How does a small protein grip a helix that is nonpolar along much of its face but has acidic side chains at one end? Burying nonpolar surface is generally favorable, while burying a charge without a partner is costly. That is the problem posed by this site on a bacterial HMA domain-containing protein, and our binder is a helical minibinder of 82 residues. Every structure, and every gain, loss or tie, is computed rather than measured.

Target sequence: MDIPTLRVRGMHCAACVALITMELDDAGLLAEVSSVALAGNNEGILTLKSDDAAARDRVQAVINALDGYTVHT

Starting binder sequence: SEEEEEEYEIYIKLAKRMKDEWKKGVENDEISIEDLELYIKVLRRLIKKFKELGKGAEDLYKQLQKFLKEIVSFYYELKENQ

Predicted starting complex, target first:
């Protein structure tokens, strides 16, 4: 029932969505992601396809490595 | 392949959202230098990705190159006026 989501600080425009999507694709993680969307207020929401903790940790690490973006937990 | 077509469709949607956002930003005079720099960086990657995907993308590739030229031109105009 609880599909994991990650809240990403720093996402404010469509180019942010594209950048994050491309970085995840480059890391081989795009198949783990259901959606990436702007949530307003300099935040985005990334929805994962499953609650696989290893996939979530890898996605979080990729995003946190980018300058200007931080995943909340 | 089917996976390449799905990836292609994802990237088309990303490009369309950026183009729509750009049009609204221009219409509303709500464009920042920082957003332009990010758009330019991301568009260059998208164009490169479409070249790599290769499939029937020539018209989209030309459209993205035109979009990039427009944004770069706008960016230099804004920088000149600062």
């Amino acid at each position: 029932m609880d599909i994991p989501t990650l809240r990403v600080r720093g996402m404010h425009c469509a180019a942010c969505v594209a950048l994050i999507t491309m970085e995840l694709d480059d890391a081989g993680l795009l198949a783990e992601v259901s959606s990436v969307a702007l949530a307003g207020n300099n935040e985005g929401i990334l929805t994962l396809k499953s609650d696989d903790a290893a996939a979530r940790d890898r996605v979080q690490a990729v995003i946190n490595a980018l300058d200007g973006y931080t995943v909340h937990t | 392949s089917e996976e390449e077509e799905e990836e292609y469709e994802i990237y088309i949607k990303l490009a369309k959202r950026m183009k729509d956002e750009w049009k609204k930003g221009v219409e509303n005079d709500e464009i920042s230098i920082e957003d332009l720099e990010l758009y330019i960086k991301v568009l260059r990657r998208l164009i490169k990705k479409f070249k790599e995907l290769g499939k029937g993308a020539e018209d989209l590739y030309k459209q993205l190159q035109k979009f990039l030229k427009e944004i770069v031109s706008f960016y230099y105009e804004l920088k000149e006026n600062q």

The site centers on the target's helix from A14 to D26, with H12, C13, L30 and Y69 nearby. The binder meets it with its first two helices. Substitutions always refer to the binder, and each design is compared with the running best, initially the starting sequence.

## Design 1: D35V+R45E

On the binder's second helix, D35 hydrogen-bonds to target H12, while R45 rests on target M22 and forms salt bridges with target E23 and D26. True or false: D35V+R45E strengthens predicted binding?

False; predicted binding weakens. V35 only grazes the histidine, and E45 keeps the methionine contact without the salt bridges. The lost hydrogen bond and an acid placed near acids are both plausible costs.

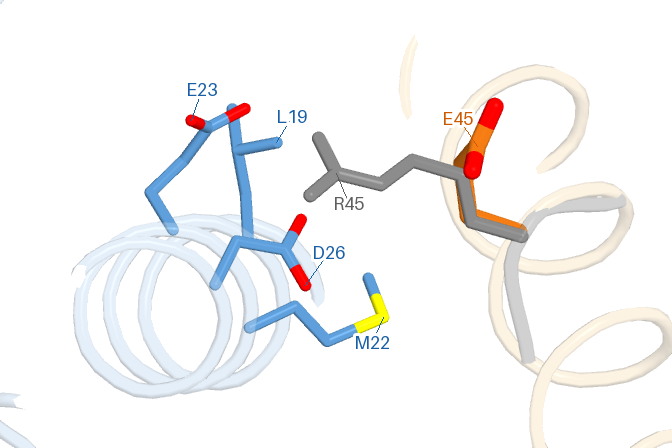
R45E beside target M22, E23 and D26, with the old side chain gray, the new one orange and target residues blue. Here and below, any dashes link polar atoms that lie close in one sampled model; the text goes by what most predictions agree on, which may be fewer bonds.

## Design 2: E34R+F74K

Neither E34 on the binder's second helix nor F74 on its third keeps steady contact with the target. Is E34R+F74K worth synthesizing for tighter binding?

Probably not; computed binding looks unchanged. The new side chains also stay off the target, which likely explains the tie.

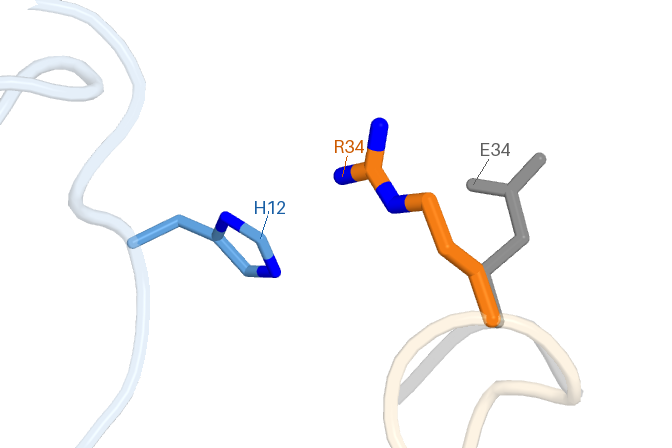
E34R with target H12.

## Design 3: E21D+Y39W

Binder E21, on the first helix, lies against target C13 and A14 and hydrogen-bonds to the latter's backbone. Binder Y39, on the second, touches target A15. Can we say that E21D+Y39W outperforms the running best?

No; predicted performance is on par. The shorter D21 keeps the hydrogen bond but leaves the cysteine, and W39 covers both alanines. Either both substitutions are tolerated or their effects cancel.

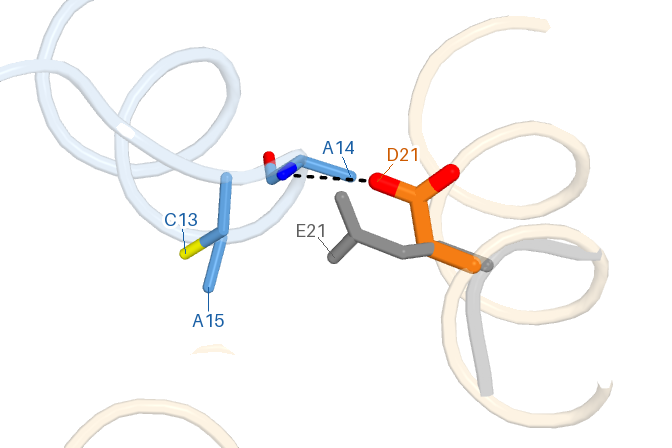
E21D with target C13, A14 and A15.

## Design 4: E7Q+L14P

On the binder's first helix, E7 sits near the like charge of target D25, and L14 nestles against target V17, A18 and T21. What is the verdict on E7Q+L14P?

Unfavorable: weaker modelled binding. Q7 removes the repulsion and touches target L30, but P14 loses the threonine. Proline lacks the backbone NH a helix relies on, making it the likelier culprit.

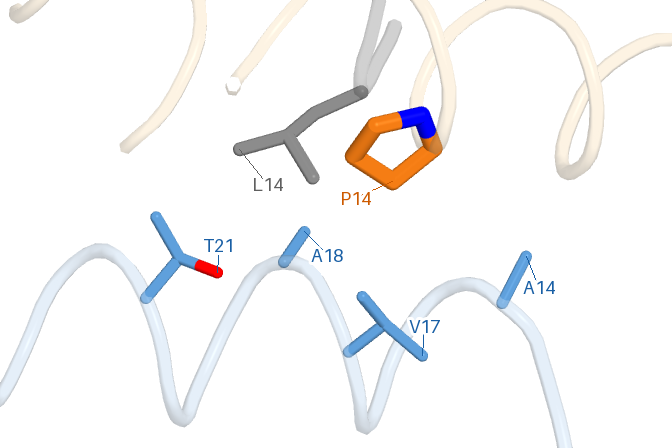
L14P with target V17, A18 and T21.

## Design 5: I10D+L38R+R45Y

Binder I10 touches target L30, binder L38 lies on target A15 and C16, and binder R45 pairs with the target's acids. Good or bad for binding: I10D+L38R+R45Y?

Very bad, by prediction, and no reliable bound arrangement emerges. Two nonpolar contacts turn charged as the arginine's salt bridges go, so several causes are possible.

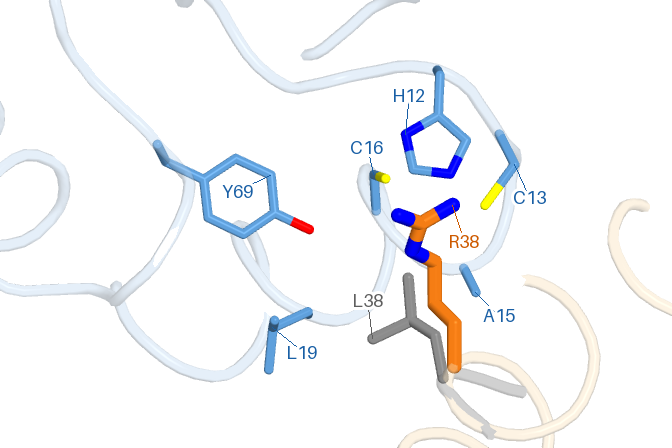
L38R, laid onto the earlier design's pose, near target A15, C16 and Y69.

## Design 6: R17K+M18F

On the binder's first helix, R17 brushes target A14 and V36, while M18 covers target A14 and A15. Would you tell me whether R17K+M18F binds more tightly or more loosely than the running best?

Far more loosely, the prediction says. K17 remains marginal, and F18 holds only target A15. A rigid ring may fit here less well than flexible methionine, though such modest contact changes hardly explain so large a drop.

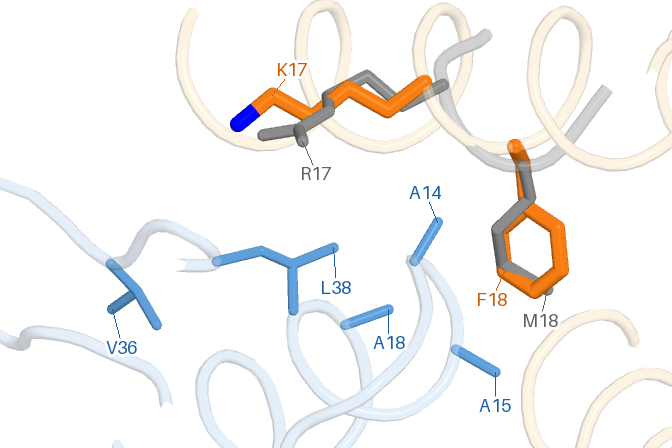
M18F and R17K with target A14, A15, A18 and V36.

## Design 7: L14H+L38F+K49I

Binder L14 and L38 both lie against the target helix, and binder K49, on the second helix, forms a salt bridge with target D25. True or false: L14H+L38F+K49I improves predicted binding?

False; it falls sharply. Yet H14 adds a hydrogen bond to target T21, and F38 reaches target H12, C16, L19 and Y69. I49 merely skims target M22. New contacts need not pay: burying a polar ring or losing the salt bridge may cost more.

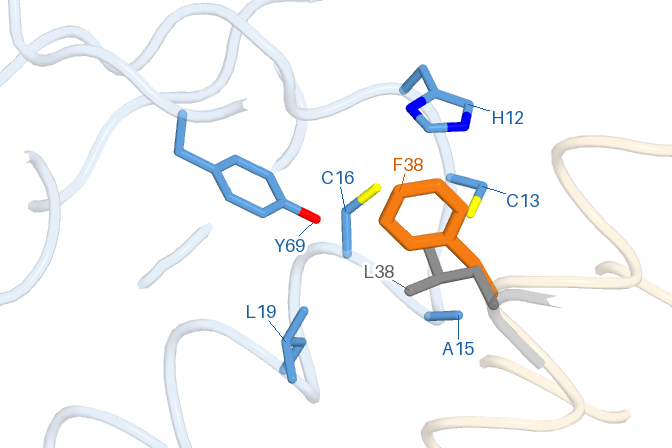
L38F among target H12, C16, L19 and Y69.

## Design 8: L14Y+D35P+L46M

Binder L14 meets target V17, A18 and T21, binder D35 bonds to target H12, and binder L46, on the second helix, presses on target M22. Is L14Y+D35P+L46M worth making?

No, it is expected to bind worse. Y14 keeps the leucine's partners, but P35 leaves the target and M46 scarcely reaches it. Two loosened contacts on the second helix could account for the decline.

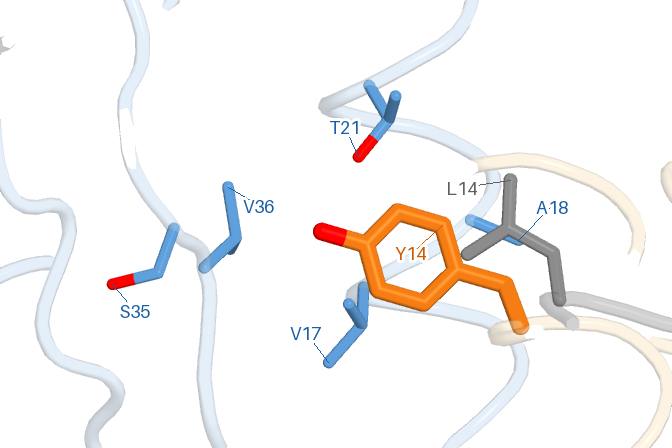
L14Y with target V17, A18, T21 and V36.

## Design 9: D35S+R45H+L46V

Again binder D35 holds target H12, while binder R45 and L46 share target M22, the arginine also reaching the acids. Does D35S+R45H+L46V outperform the running best?

No; it is predicted to underperform badly, and its placement on the target is uncertain. All three side chains get shorter, so they may no longer reach their partners.

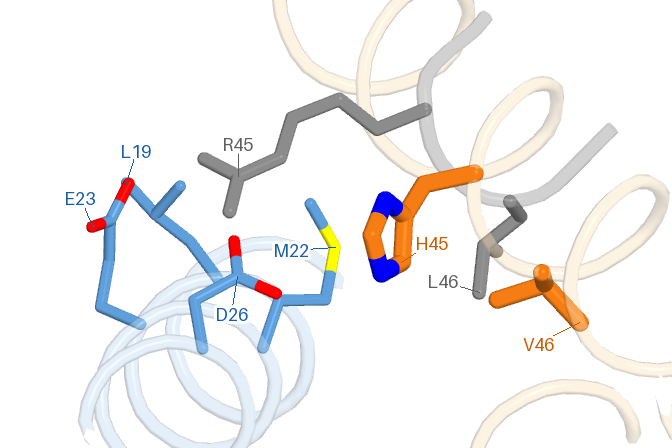
R45H and L46V near target M22, E23 and D26.

## Design 10: L38E+R45I

Binder L38 offers target A15 and C16 a nonpolar surface, and binder R45 offers target E23 and D26 a positive charge. What is the verdict on L38E+R45I?

Favorable: stronger predicted binding, and this becomes the running best. E38 keeps the leucine's contacts, adds target C13 and hydrogen-bonds to target Y69. I45 stays on target M22, now joined by binder K49. Glutamate may suit its spot because its stem packs while its tip finds a partner, though neither substitution is tested alone. The arginine's salt bridges appear dispensable in this combination.

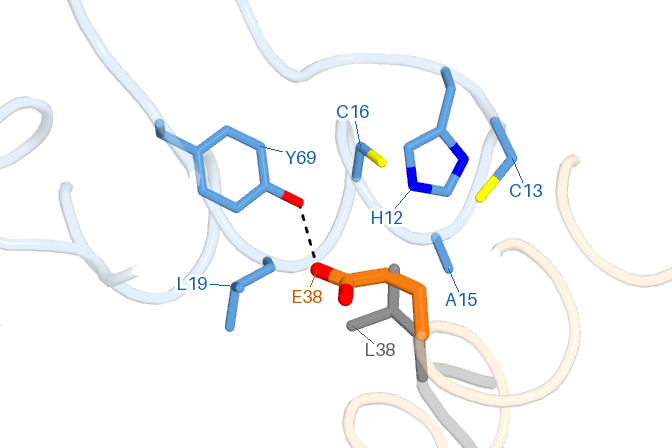
L38E with target C13, A15, C16 and Y69.

## Design 11: K23Y+E34R+E38M

In the new running best, binder K23 is off the interface, binder E34 grazes target H12, and binder E38 bonds to target Y69. Good or bad: K23Y+E34R+E38M?

Neither, as computed. Y23 stays clear, R34 hydrogen-bonds to target H12 and N42, and M38 trades the tyrosine bond for contact with target L19. The glutamate's bond thus seems replaceable, at least with these other gains.

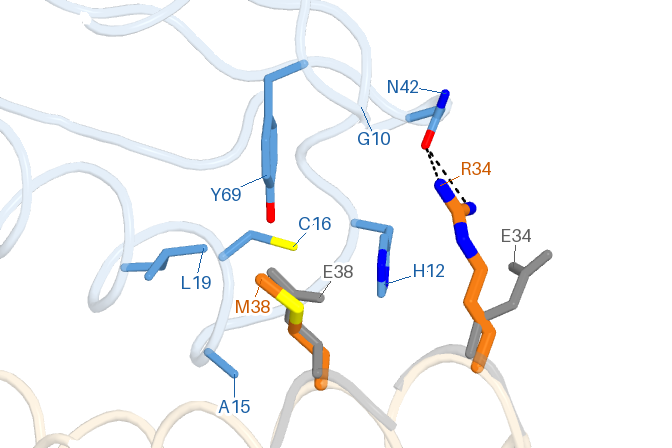
E38M and E34R with target H12, C16, L19, N42 and Y69.

## Design 12: D35L+Y39F+I45V

Binder D35 bonds to target H12 and touches target C13, binder Y39 lies on target C13 and A15, and binder I45 on target M22. Does D35L+Y39F+I45V bind more tightly or more loosely?

Much more loosely in the model, which cannot settle on a binding mode. The other two substitutions are conservative, so suspicion falls on D35L, which cannot hydrogen-bond to the histidine. That remains an inference.

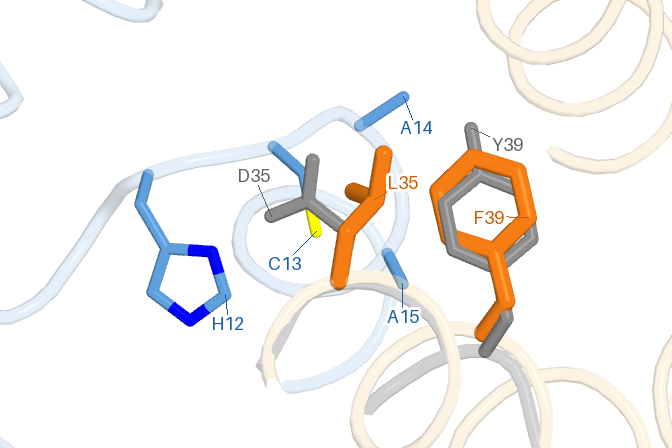
Y39F and D35L, laid onto the earlier design's pose, near target H12, C13 and A15.

## Design 13: E34Q+L46I

Binder E34 has only fleeting contact with target H12, while binder L46 sits against target M22. True or false: E34Q+L46I strengthens predicted binding?

False; it weakens greatly, leaving no trustworthy complex. Position 34 has accepted arginine in two ties, which points toward L46I. Isoleucine branches closer to the backbone than leucine and may fit poorly.

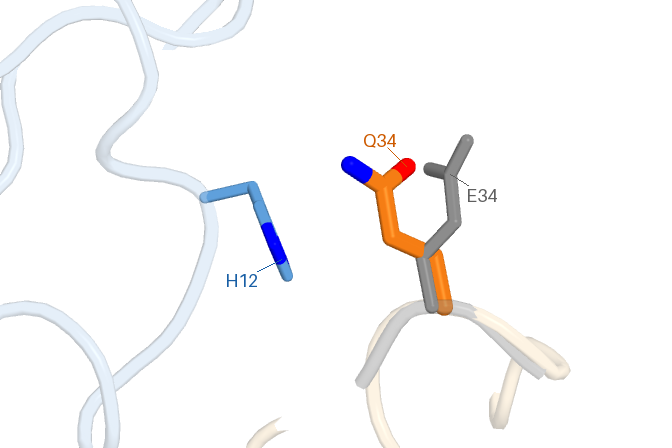
E34Q with target H12.

## Design 14: Y11Q+L46Q

Binder Y11, on the first helix, and L46, on the second, both touch target M22, and the tyrosine also hydrogen-bonds to target D25. Is Y11Q+L46Q worth synthesizing?

No, it is predicted to bind far worse, with no dependable placement. Two polar amides probably make a poor cover for the nonpolar methionine.

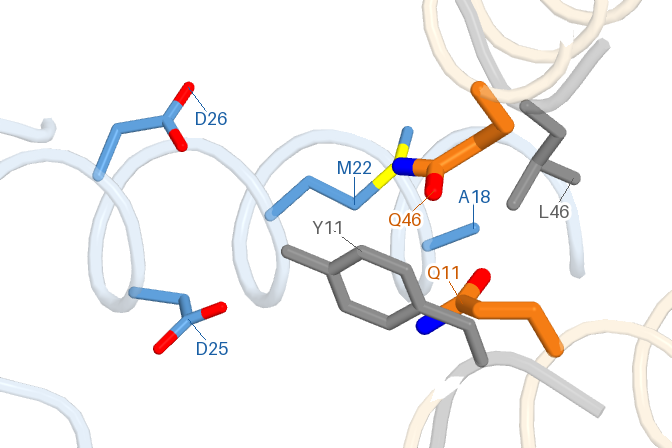
Y11Q and L46Q, laid onto the earlier design's pose, around target M22 and D25.

## Design 15: E7K+I10L+R17M

Along the binder's first helix, E7 lies against the like-charged target D25, I10 skims target T21 and L30, and R17 hardly reaches target A14. Can we say that E7K+I10L+R17M outperforms the running best?

Yes, in prediction, and it becomes the running best. K7 forms a salt bridge with target D25, L10 rests on target D25 and L30, and M17 spreads over target V17, A14 and A18. Binder Y11 loses its hydrogen bond. Turning repulsion into attraction and filling out nonpolar contacts both plausibly help, but the credit cannot be divided.

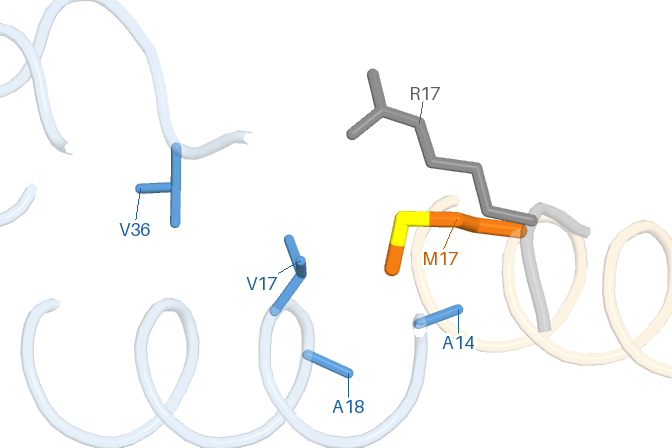
R17M with target A14, V17 and A18.

## Design 16: Y8F+K55V+K62R

Binder Y8 on the first helix, K55 in a loop and K62 on the third helix all lack steady target contacts. What is the verdict on Y8F+K55V+K62R?

Indifferent: no real computed change. The replacements stay off the target too. Binder M18 and E21 lose their hold on parts of the site, including the backbone hydrogen bond, which suggests that bond is not essential.

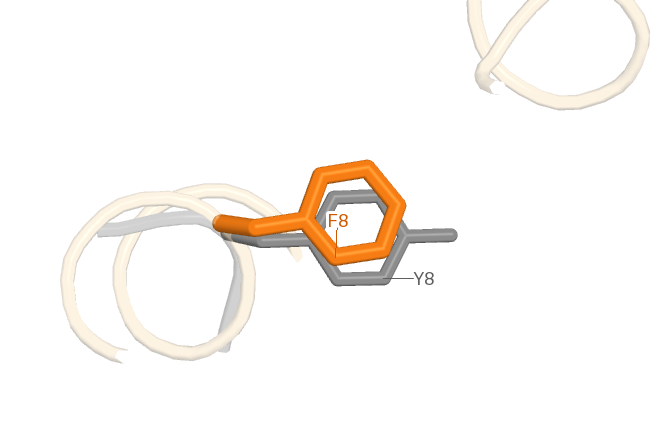
Y8F, with no target residue close enough to be drawn.

## Design 17: L14N+E38M

Binder L14 now lies on target A18, T21 and M22, and binder E38 still bonds to target Y69. Good or bad: L14N+E38M?

Very bad for predicted binding. N14 hydrogen-bonds to the threonine but leaves the methionine, and binder M17 and M18 slip off target A18. M38 again swaps the tyrosine for target L19. Since E38M appeared in an earlier tie, the small, polar asparagine is the likelier cause.

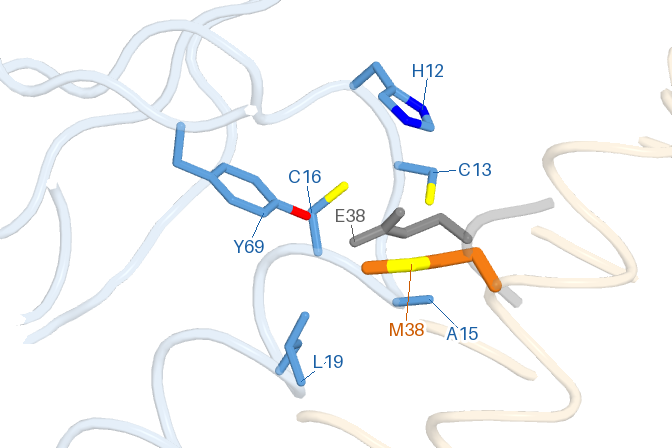
E38M with target A15, C16, L19 and Y69.

## Design 18: L10E+L14R+K41W

Binder L10 touches target D25 and L30, binder L14 sits mid-interface, and binder K41, on the second helix, brushes target L19 and D67. Does L10E+L14R+K41W bind more tightly or more loosely?

Far more loosely, by prediction, with no credible bound structure. An acid beside target D25 and a charge on the nonpolar face are both likely liabilities, and the tryptophan's part is unknown.

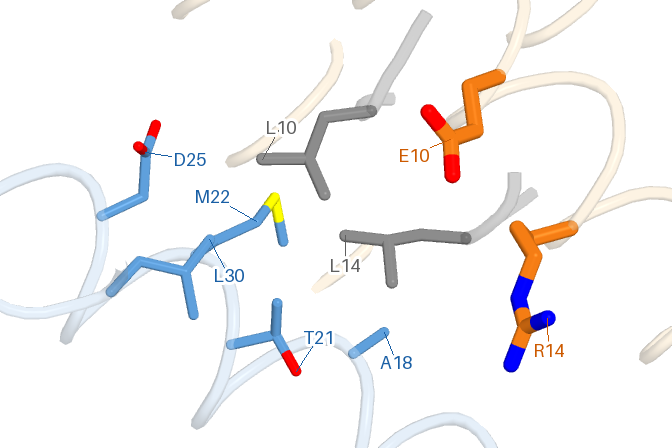
L14R and L10E, laid onto the earlier design's pose, near target A18, M22, D25 and L30.

## What the target wants

The overall best is design 15, which carries E7K+I10L+R17M+L38E+R45I. It is predicted to bind better than the start, with a confidently modelled interface.

Final binder sequence: SEEEEEKYELYIKLAKMMKDEWKKGVENDEISIEDLEEYIKVLRILIKKFKELGKGAEDLYKQLQKFLKEIVSFYYELKENQ

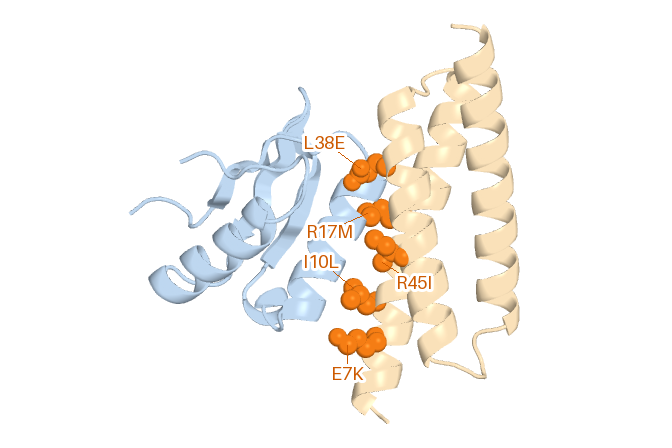
The final complex, with the target pale blue, the binder pale orange and side chains that differ from the start as orange spheres.

The predictions favor a nonpolar center. Binder L14, M17 and M18 cover the target helix around its A18, while binder Y11, I45 and L46 close around target M22. Every design that replaces binder L14 or L46 fares worse, though always alongside other substitutions, so leucine is the safest choice at both.

At the edges, the predictions favor matched polar groups: binder K7 and K49 facing target D25 and D26, and binder D35 bonded to target H12. Binder position 38 suits glutamate reaching target Y69, with methionine a possible alternative. Positions 21 and 39 seem more forgiving, and substitutions away from the interface bring no predicted gain.

The predictions argue against acids at binder position 10, polar groups or proline in the nonpolar center, a rigid ring at binder position 18, and side chains at binder position 46 that branch close to the backbone.